Designing a helical minibinder against IorA

A protein surface that mixes aromatic rings, charged side chains and exposed loop backbone poses a chemical problem: a binder has to cover the greasy parts while compensating every polar group it takes away from water. The target here, isoquinoline 1-oxidoreductase subunit alpha (IorA), offered such a surface to a 75-residue helical minibinder. All structures and binding outcomes described here came from a computational model, and none was measured.

Target sequence: MAIDIEVNGRIRRVDADPETPLLWVIREELGLTGTKYGCGIAQCGACTVHLDGETRRSCSTPVAAAVGHRVTTIEGLASPTAKAVQQAWIALDVVQCGYCQSGQIMSAVALLERLPRPSDEDIDLAMAGNICRCATYQRIRAAIHVAARQLS

Starting binder: GRREMIEQQRKIDRLMDEFLAIAYKLYKKAKSSEARRRVFELVAISIARMYYAKDVEEARRIVEESVRELREIVA

Predicted structure:
């Protein structure tokens, strides 16, 4: 079935069953492999993308649910908030193995778009759904504060 | 050390990417919603097993086993 979805500001036509996980369409039809398959059951957050600016687990979102919405992946992040977050990640050397980091960045950007001056508790709640096997949580919290200060 | 662990994890991540590409091709060959569901469930289990694999050799064995099983589901 031909489905039109908007990804990173471009309309993309894909031939997929409407129930196909959005994660697989992004990765395997569109070649955007920065979004990672972790647990496949919406528990780890590795697959996090933005749908109309809000976080969404692409592994458990059917591609049909993205029709009429704007999908943003890590490759398409371009806002001032996104730049501040990515610069903070670099400055604090947050990335270790890298597998979880795209999902972490997507959640951090969405948090800061909504709460420009988050508390540690705000950060912990927003990031609770993003698991990092390299145990970078302390650097992630620090990087979110750095990004928030840069934006203010 | 830490560098060697990170390099091993990156190799396993590449195996995961390769496995997912194969699994997607098999997912598209499935002729029923039930077969697609079974493929998706096995992929999730296989990714979890690779995520906790002790080394690249174990992860490679998991890929080989999982691809064989996926082919049986969609046969």
């Amino acid at each position: 079935m031909a489905i039109d979805i908007e990804v990173n500001g471009r309309i993309r036509r894909v031939d997929a069953d409407p129930e196909t996980p959005l994660l697989w369409v992004i990765r395997e039809e569109l070649g955007l492999t920065g979004t990672k398959y972790g647990c496949g059951i919406a528990q780890c957050g590795a697959c996090t993308v933005h749908l109309d600016g809000e976080t969404r687990r692409s592994c458990s979102t059917p591609v049909a649910a993205a029709v009429g919405h704007r999908v943003t992946t890590i490759e398409g992040l371009a806002s001032p908030t996104a730049k501040a977050v990515q610069q903070a990640w670099i400055a604090l050397d947050v990335v270790q193995c890298g597998y979880c980091q795209s999902g972490q960045i997507m959640s951090a950007v969405a948090l800061l778009e909504r709460l420009p001056r988050p508390s540690d508790e705000d950060i912990d709640l927003a990031m609770a759904g993003n698991i990092c096997r390299c145990a970078t949580y302390q650097r992630i919290r620090a990087a979110i504060h750095v990004a928030a200060r840069q934006l203010s | 050390g830490r560098r060697e662990m990170i390099e091993q994890q990156r190799k396993i991540d590449r195996l995961m990417d390769e496995f997912l590409a194969i699994a997607y091709k098999l997912y598209k060959k499935a002729k029923s919603s039930e077969a697609r569901r079974r493929v998706f469930e096995l992929v999730a289990i296989s990714i979890a097993r690779m995520y906790y694999a002790k080394d690249v050799e174990e992860a490679r064995r998991i890929v080989e086993e999982s691809v064989r099983e996926l082919r049986e589901i969609v046969a």

Each trial mutated the parent, meaning the best binder up to that point, and mutations were carried forward only when they improved on it.

Trial 1 changed glutamine 9 to arginine, aspartate 13 to asparagine and alanine 44 to serine. On the target, the glutamine had rested against Cys97 and Arg133, the aspartate against Tyr99, and the alanine had grazed Tyr37 and Cys39. The set was predicted to boost binding and became the parent. Binder Asn13 hydrogen-bonded to the backbone of target Cys97, and binder Ser44 to target Tyr37. These bonds may have outweighed placing the new arginine near the like-charged target Arg133, though no mutation was tested alone.

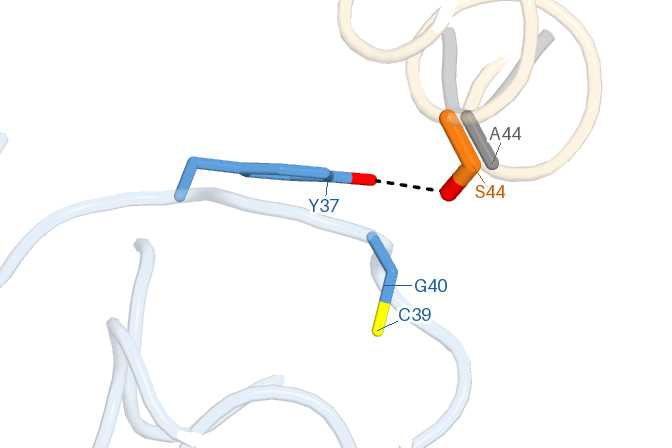
Alanine 44 to serine near target Tyr37, Cys39 and Gly40, with the old side chain gray, the new one orange and target residues blue. Throughout, dashed lines are the polar contacts of just the one model drawn; a bond that most other predictions lack is treated as absent in the text.

Trial 2 changed aspartate 17 to tyrosine, replacing a residue that formed salt bridges with target Arg27 and Lys36. This was predicted to diminish binding greatly. The tyrosine lay against both partners and hydrogen-bonded to the lysine, but a neutral ring was probably a poor substitute for a carboxylate between two positive charges.

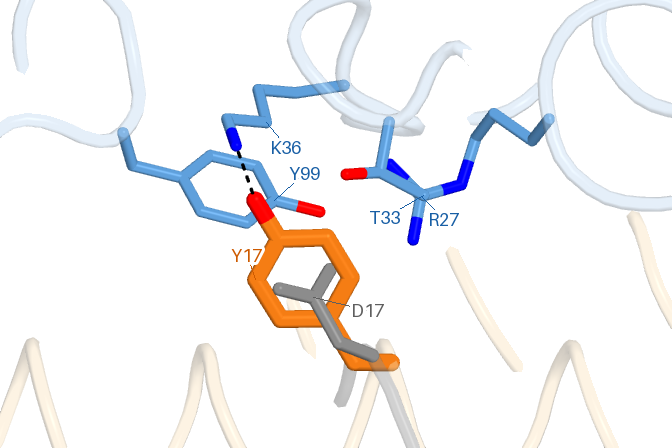
Aspartate 17 to tyrosine, with target Arg27, Thr33, Lys36 and Tyr99.

Trial 3 combined asparagine 13 to phenylalanine, arginine 36 to histidine and isoleucine 47 to methionine. The asparagine had bonded to target Cys97, the arginine had paired with target Asp17, and the isoleucine had covered target Tyr37 and Gly38. Predicted binding diminished. The phenylalanine touched target Cys97 and Tyr99 without a hydrogen bond, the histidine traded the salt bridge for a hydrogen bond, and the methionine missed target Gly38. Any of these losses could have contributed.

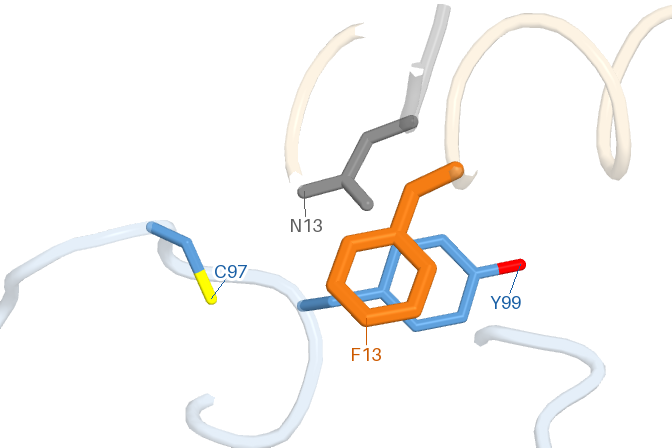
Asparagine 13 to phenylalanine, with target Cys97 and Tyr99.

In trial 4, isoleucine 6 to asparagine, methionine 16 to tryptophan and leucine 20 to serine replaced residues touching target Gln96, Tyr99 and Tyr37, respectively. Binding was predicted to stay level. The first two positions kept their partners, while the serine hydrogen-bonded to target Trp24 and Glu28. The mutations may each have been neutral, or gains and losses may have cancelled.

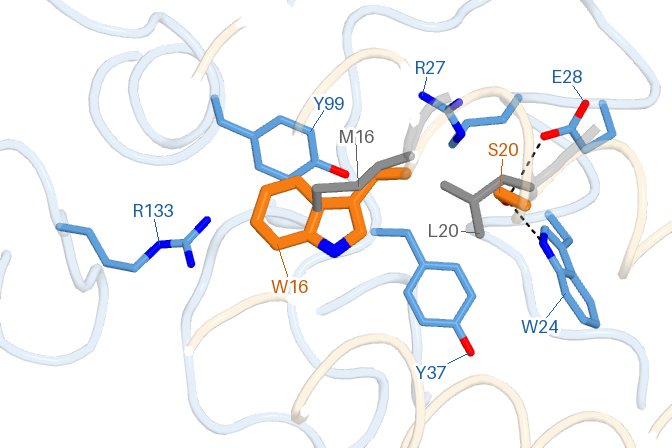
Leucine 20 to serine and methionine 16 to tryptophan, with target residues including Trp24, Glu28 and Tyr99.

Trial 5 changed tyrosine 27 to tryptophan, where the old ring had leaned on target Thr20 and Trp24. The prediction was essentially unchanged. The larger ring kept only the threonine contact, so its extra surface apparently bought nothing.

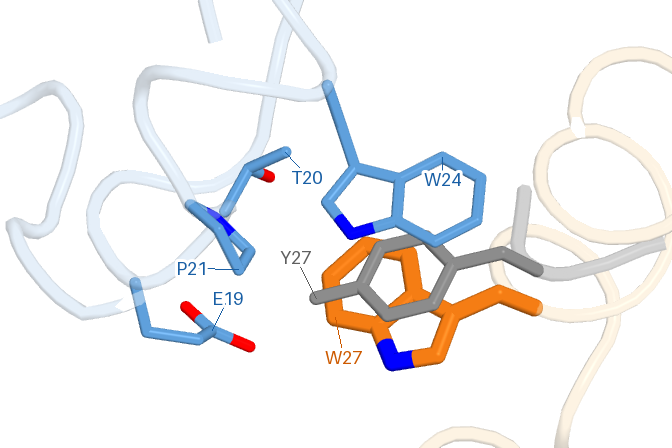
Tyrosine 27 to tryptophan, with target Glu19, Thr20, Pro21 and Trp24.

Trial 6 changed isoleucine 6 to tryptophan, early in the binder's first helix and beside target Gln96. Predicted binding held steady. The tryptophan met the same glutamine, suggesting a tolerant position. The bond from binder Asn13 to target Cys97 and the bridge from binder Asp17 to target Lys36 both disappeared, a warning against treating any single modelled contact as indispensable.

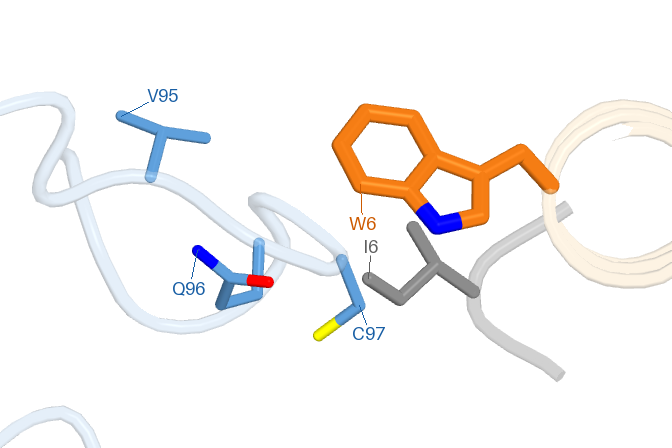
Isoleucine 6 to tryptophan, with target Val95, Gln96 and Cys97.

Trial 7 changed tyrosine 51 to phenylalanine in the second helix. The tyrosine had lain against target Tyr99 and Arg133, bonding to the latter through its own backbone. No appreciable change in binding was predicted. Phenylalanine preserved all these contacts, implying that the hydroxyl contributed little.

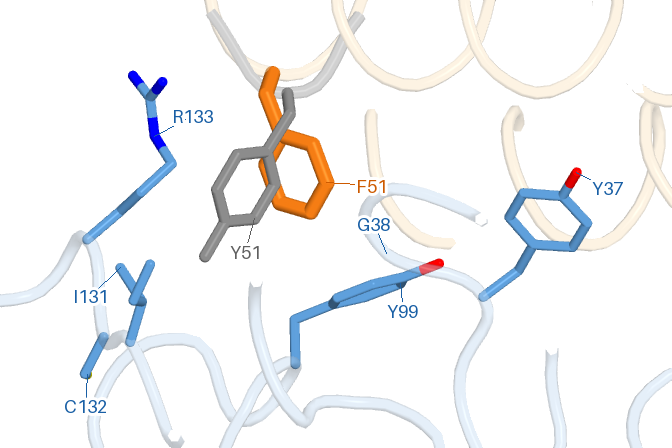
Tyrosine 51 to phenylalanine, with target residues including Gly38, Tyr99 and Arg133.

Trial 8 brought together asparagine 13 to leucine, methionine 16 to phenylalanine and arginine 36 to lysine. The old residues had supplied the bond to target Cys97, packing against target Tyr99 and the bridge to target Asp17. The combination was predicted to diminish binding. Both new hydrophobic residues touched target Tyr99, but the leucine lacked the hydrogen bond and the lysine found no stable partner. Losing both polar links plausibly mattered; keeping a charge had not guaranteed keeping a salt bridge.

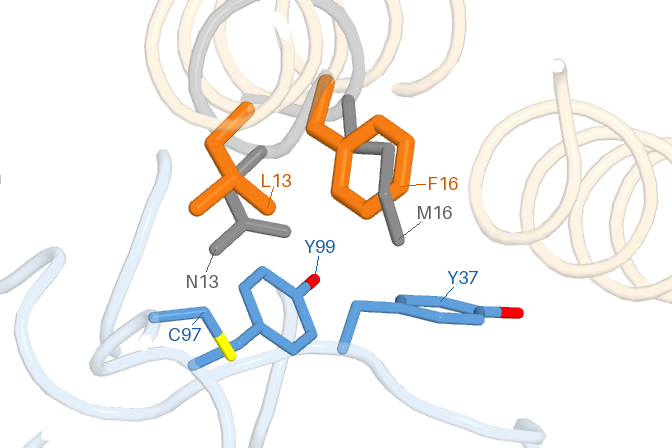
Asparagine 13 to leucine and methionine 16 to phenylalanine, with target Tyr37, Cys97 and Tyr99.

Trial 9 changed tyrosine 24 to asparagine. The ring had spanned Trp24, Glu28 and Glu29 on a target helix, hydrogen-bonding to the last. Predicted binding diminished sharply. The asparagine still touched target Trp24 and bonded to Glu28, but no longer reached Glu29, and several contacts elsewhere were rearranged. The tyrosine's length and broad face probably helped seat the first helix.

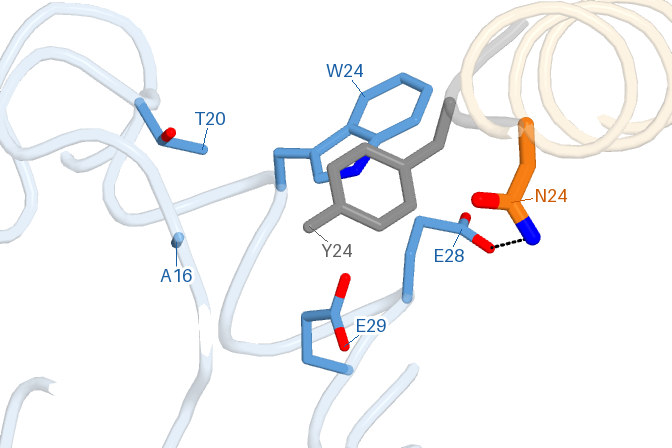
Tyrosine 24 to asparagine, with target residues including Trp24, Glu28 and Glu29.

Trial 10 changed arginine 10 to leucine, leucine 20 to glutamate and phenylalanine 40 to aspartate. On the target, the arginine had bonded to the Gln96 backbone, the leucine had touched Tyr37, and the phenylalanine had covered Pro21, Tyr37 and Gly40. Together they were predicted to diminish binding. Binder Leu10 and Asp40 made only glancing contact. The glutamate bonded to target Trp24 and paired with Arg27, but sat close to target Glu28. Lost packing and charge repulsion were both plausible costs.

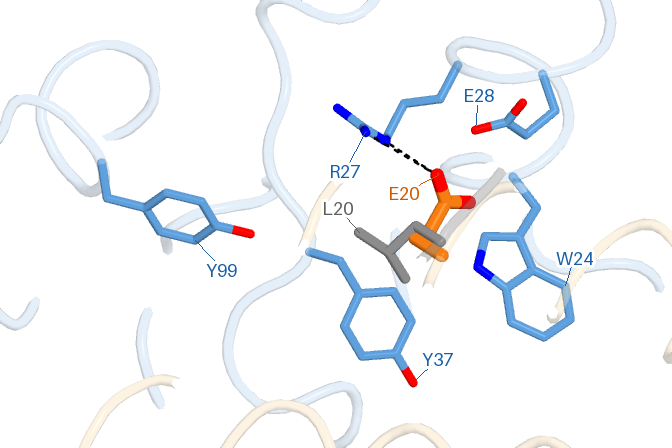
Leucine 20 to glutamate, with target residues including Trp24, Arg27 and Glu28.

Trial 11 changed isoleucine 47 to arginine, over target Tyr37 and Gly38. Modelled binding remained about the same. The arginine hydrogen-bonded to the target's Tyr37 backbone and to Tyr99, while the binder's links to target Cys97 (from Asn13) and Lys36 (from Asp17) lapsed. One set of polar contacts seemed to have replaced another.

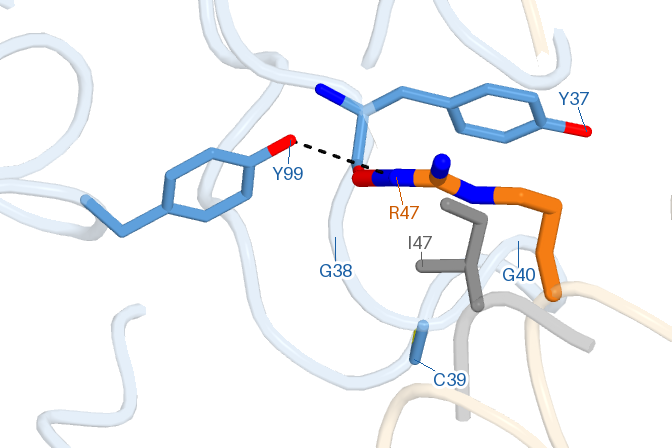
Isoleucine 47 to arginine, with target residues including Tyr37, Gly38 and Tyr99.

Trial 12 combined arginine 10 to lysine, leucine 42 to phenylalanine and tyrosine 51 to methionine. The arginine had engaged target Gln96 and Cys97, the tyrosine target Tyr99 and Arg133, and the leucine nothing consistently. These mutations were predicted to boost binding, and all three entered the parent. The methionine kept the tyrosine's contacts and added target Gly38, while the lysine only brushed the target and the phenylalanine made no lasting contact. A flexible chain may have fitted these loops better than a ring, but its effect was not isolated.

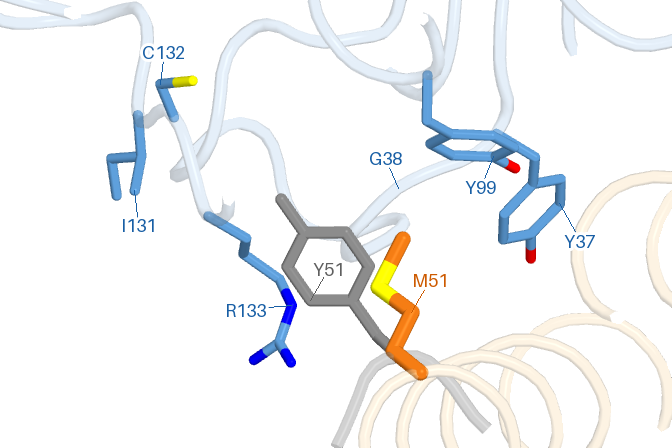
Tyrosine 51 to methionine, with target residues including Gly38, Tyr99 and Arg133.

Trial 13 changed only leucine 20 to serine, at the position resting on target Tyr37. Binding was predicted to receive a boost, and this design became the parent. The serine hydrogen-bonded to target Trp24 and Glu28, suggesting that a small hydroxyl suited this polar spot better than a hydrocarbon. The same bonds had formed in trial 4, where the accompanying mutations or the different parent may have masked their benefit.

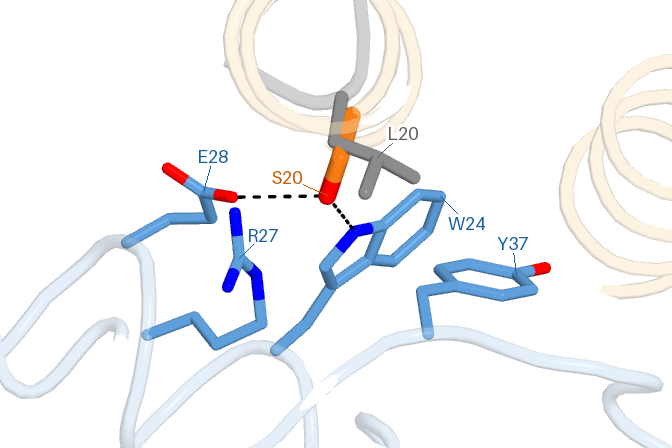
Leucine 20 to serine, with target Trp24, Arg27, Glu28 and Tyr37.

Trial 14 changed glutamate 18 to glutamine, tyrosine 27 to tryptophan and isoleucine 47 to methionine. The glutamate had no regular partner, the tyrosine touched target Thr20 and Trp24, and the isoleucine target Tyr37 and Gly38. Predicted binding hardly moved. The tryptophan added target Glu19 and Pro21, the methionine lost target Gly38, and the glutamine stayed unengaged. Small gains and losses perhaps balanced.

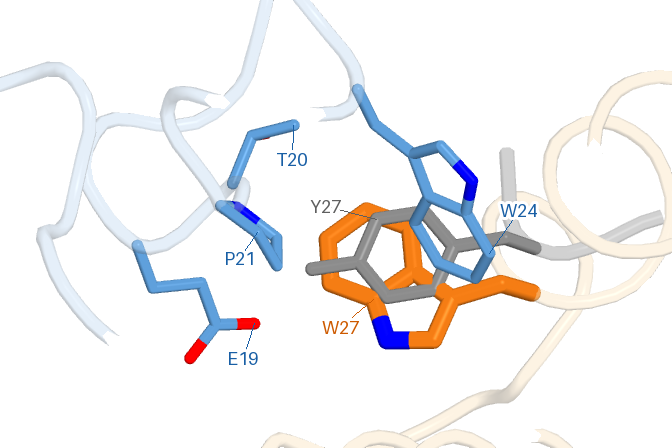
Tyrosine 27 to tryptophan, beside target Glu19, Thr20, Pro21 and Trp24.

Trial 15 introduced asparagine 13 to tryptophan, aspartate 17 to tyrosine and methionine 51 to arginine. Their former target partners were, in turn, Cys97 and Tyr99, Arg27 and Lys36, and Gly38 and Arg133. The trio was predicted to diminish binding. The tryptophan lay against target Lys36 and Tyr99, the tyrosine bonded to target Thr33, and the arginine to the target Gly38 backbone. As in trial 2, removing both salt bridges was a likely cost.

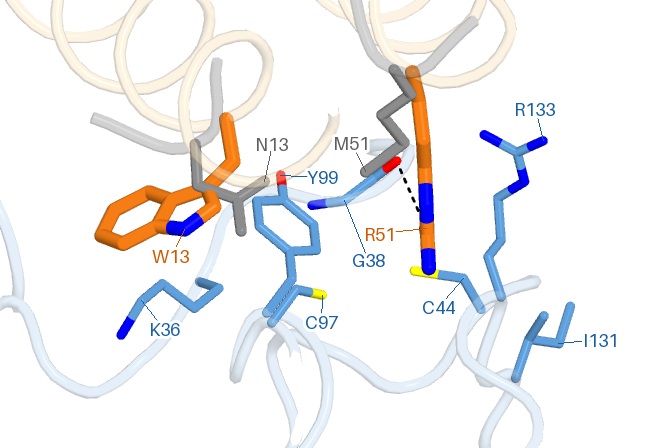
Methionine 51 to arginine and asparagine 13 to tryptophan, with target residues including Lys36, Gly38, Tyr99 and Arg133.

Trial 16 changed tyrosine 27 to tryptophan, serine 44 to aspartate and methionine 51 to phenylalanine. On the target, the tyrosine had touched Thr20 and Trp24, the serine had bonded to Tyr37, and the methionine had met Gly38 and Arg133. Predicted binding was greatly diminished. The tryptophan spread out as in trial 14, the phenylalanine met target Ile131 and Arg133, and the aspartate kept a bond to target Tyr37 while pressing on Gly40 and Ile41. Since both aromatic residues had been tolerated earlier, suspicion fell on burying a carboxylate against this loop, although losing the methionine may also have counted.

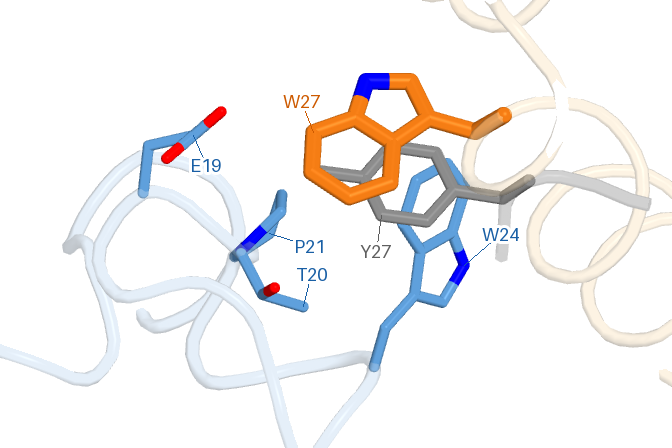
Tyrosine 27 to tryptophan, near target Glu19, Thr20, Pro21 and Trp24.

Trial 17 combined aspartate 17 to glutamate, tyrosine 27 to phenylalanine and lysine 28 to glycine. The aspartate had bridged target Arg27 and Lys36, the tyrosine had touched target Thr20 and Trp24, and the lysine had paired with target Glu29. This was predicted to diminish binding. The first two replacements kept those partners, whereas glycine lost the salt bridge. Glycine also tends to destabilize helices, making it the likeliest cause, though an unproven one.

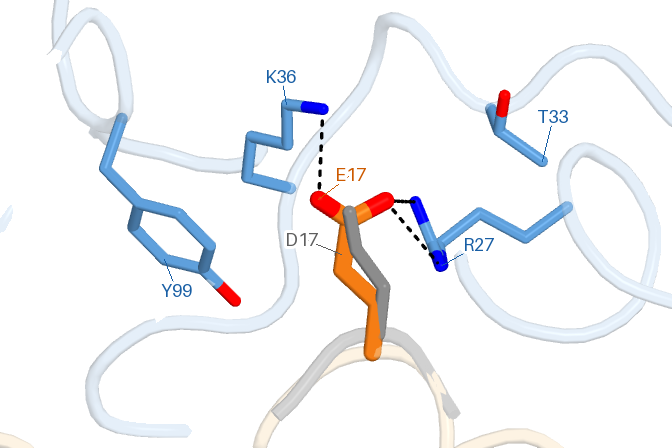
Aspartate 17 to glutamate, with target Arg27, Thr33, Lys36 and Tyr99.

Trial 18 changed isoleucine 6 to phenylalanine, tyrosine 24 to aspartate and tyrosine 27 to threonine. The isoleucine had touched target Gln96, and both tyrosines had rested on target Trp24 and its neighbors. The mutations were predicted to diminish binding severely, and the binder shifted on the target. The phenylalanine reached target Cys134 and the threonine bonded to target Glu28, while the aspartate paired with target Arg27 but approached that same glutamate. Binder Ser20 lost both its hydrogen bonds. Removing two rings probably unseated the helix, consistent with trial 9.

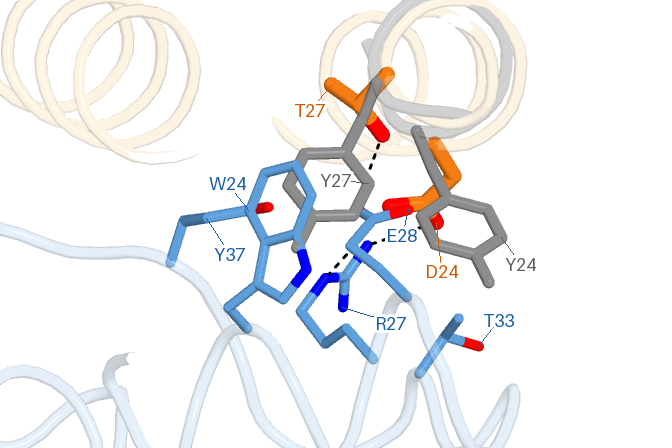
Tyrosine 24 to aspartate and tyrosine 27 to threonine, with the old binder overlaid on the new pose near target Trp24, Arg27 and Glu28.

Trial 19 changed asparagine 13 to isoleucine, methionine 16 to phenylalanine and valine 43 to tryptophan. The asparagine had bonded to target Cys97, the methionine had touched target Tyr99, and the valine had sat against target Trp24 and Tyr37. Binding was predicted to diminish steeply. The isoleucine lost the hydrogen bond, while the phenylalanine extended to target Arg27, Lys36 and Tyr37 and the tryptophan to target Leu23. Binder Phe40 lost its backbone bond to target Tyr37, so the added bulk may have crowded an already filled interface.

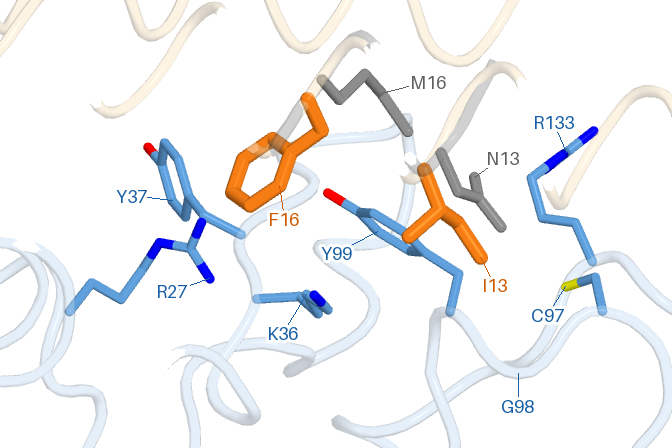
Methionine 16 to phenylalanine and asparagine 13 to isoleucine, with target residues including Arg27, Lys36, Tyr37, Cys97 and Tyr99.

The best design overall came from trial 13 and was predicted to bind far better than the start, with a confidently modelled interface. It carried Arg9, Lys10, Asn13, Ser20, Phe42, Ser44 and Met51 as its changed residues.

Final binder: GRREMIEQRKKINRLMDEFSAIAYKLYKKAKSSEARRRVFEFVSISIARMMYAKDVEEARRIVEESVRELREIVA

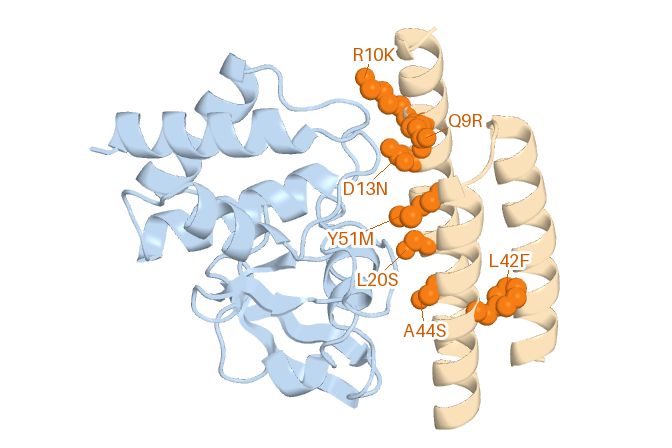
The final complex, with the target pale blue, the binder pale orange and side chains that differ from the start as orange spheres.

The predictions favored a binder that covered target Trp24 and Tyr37 and surrounded them with matched polar groups. The clearest evidence, from single mutations, supported binder Tyr24 across the target helix, a carboxylate at binder position 17 facing target Arg27 and Lys36, and a small hydroxyl at binder position 20 for target Trp24 and Glu28. Grouped mutations gave more tentative support to the binder's hydrophobic Phe40, compact Val43 and flexible Met51, its neutral hydrogen bonders Asn13 and Ser44, and its Arg36 and Lys28 opposite target Asp17 and Glu29. Binder positions 6 and 47 accepted quite different side chains, and position 27 accepted a larger ring.

The predictions disfavored shrinking binder Tyr24 or replacing the charge of binder Asp17 with a ring. Less certainly, they disfavored hydrophobic residues at binder position 13, acids at 40 or 44, glycine at 28 and added bulk at 16 and 43 together. Extra contacts alone did not boost predicted binding; the favored side chains matched their patch of the target in size, charge and hydrogen bonding.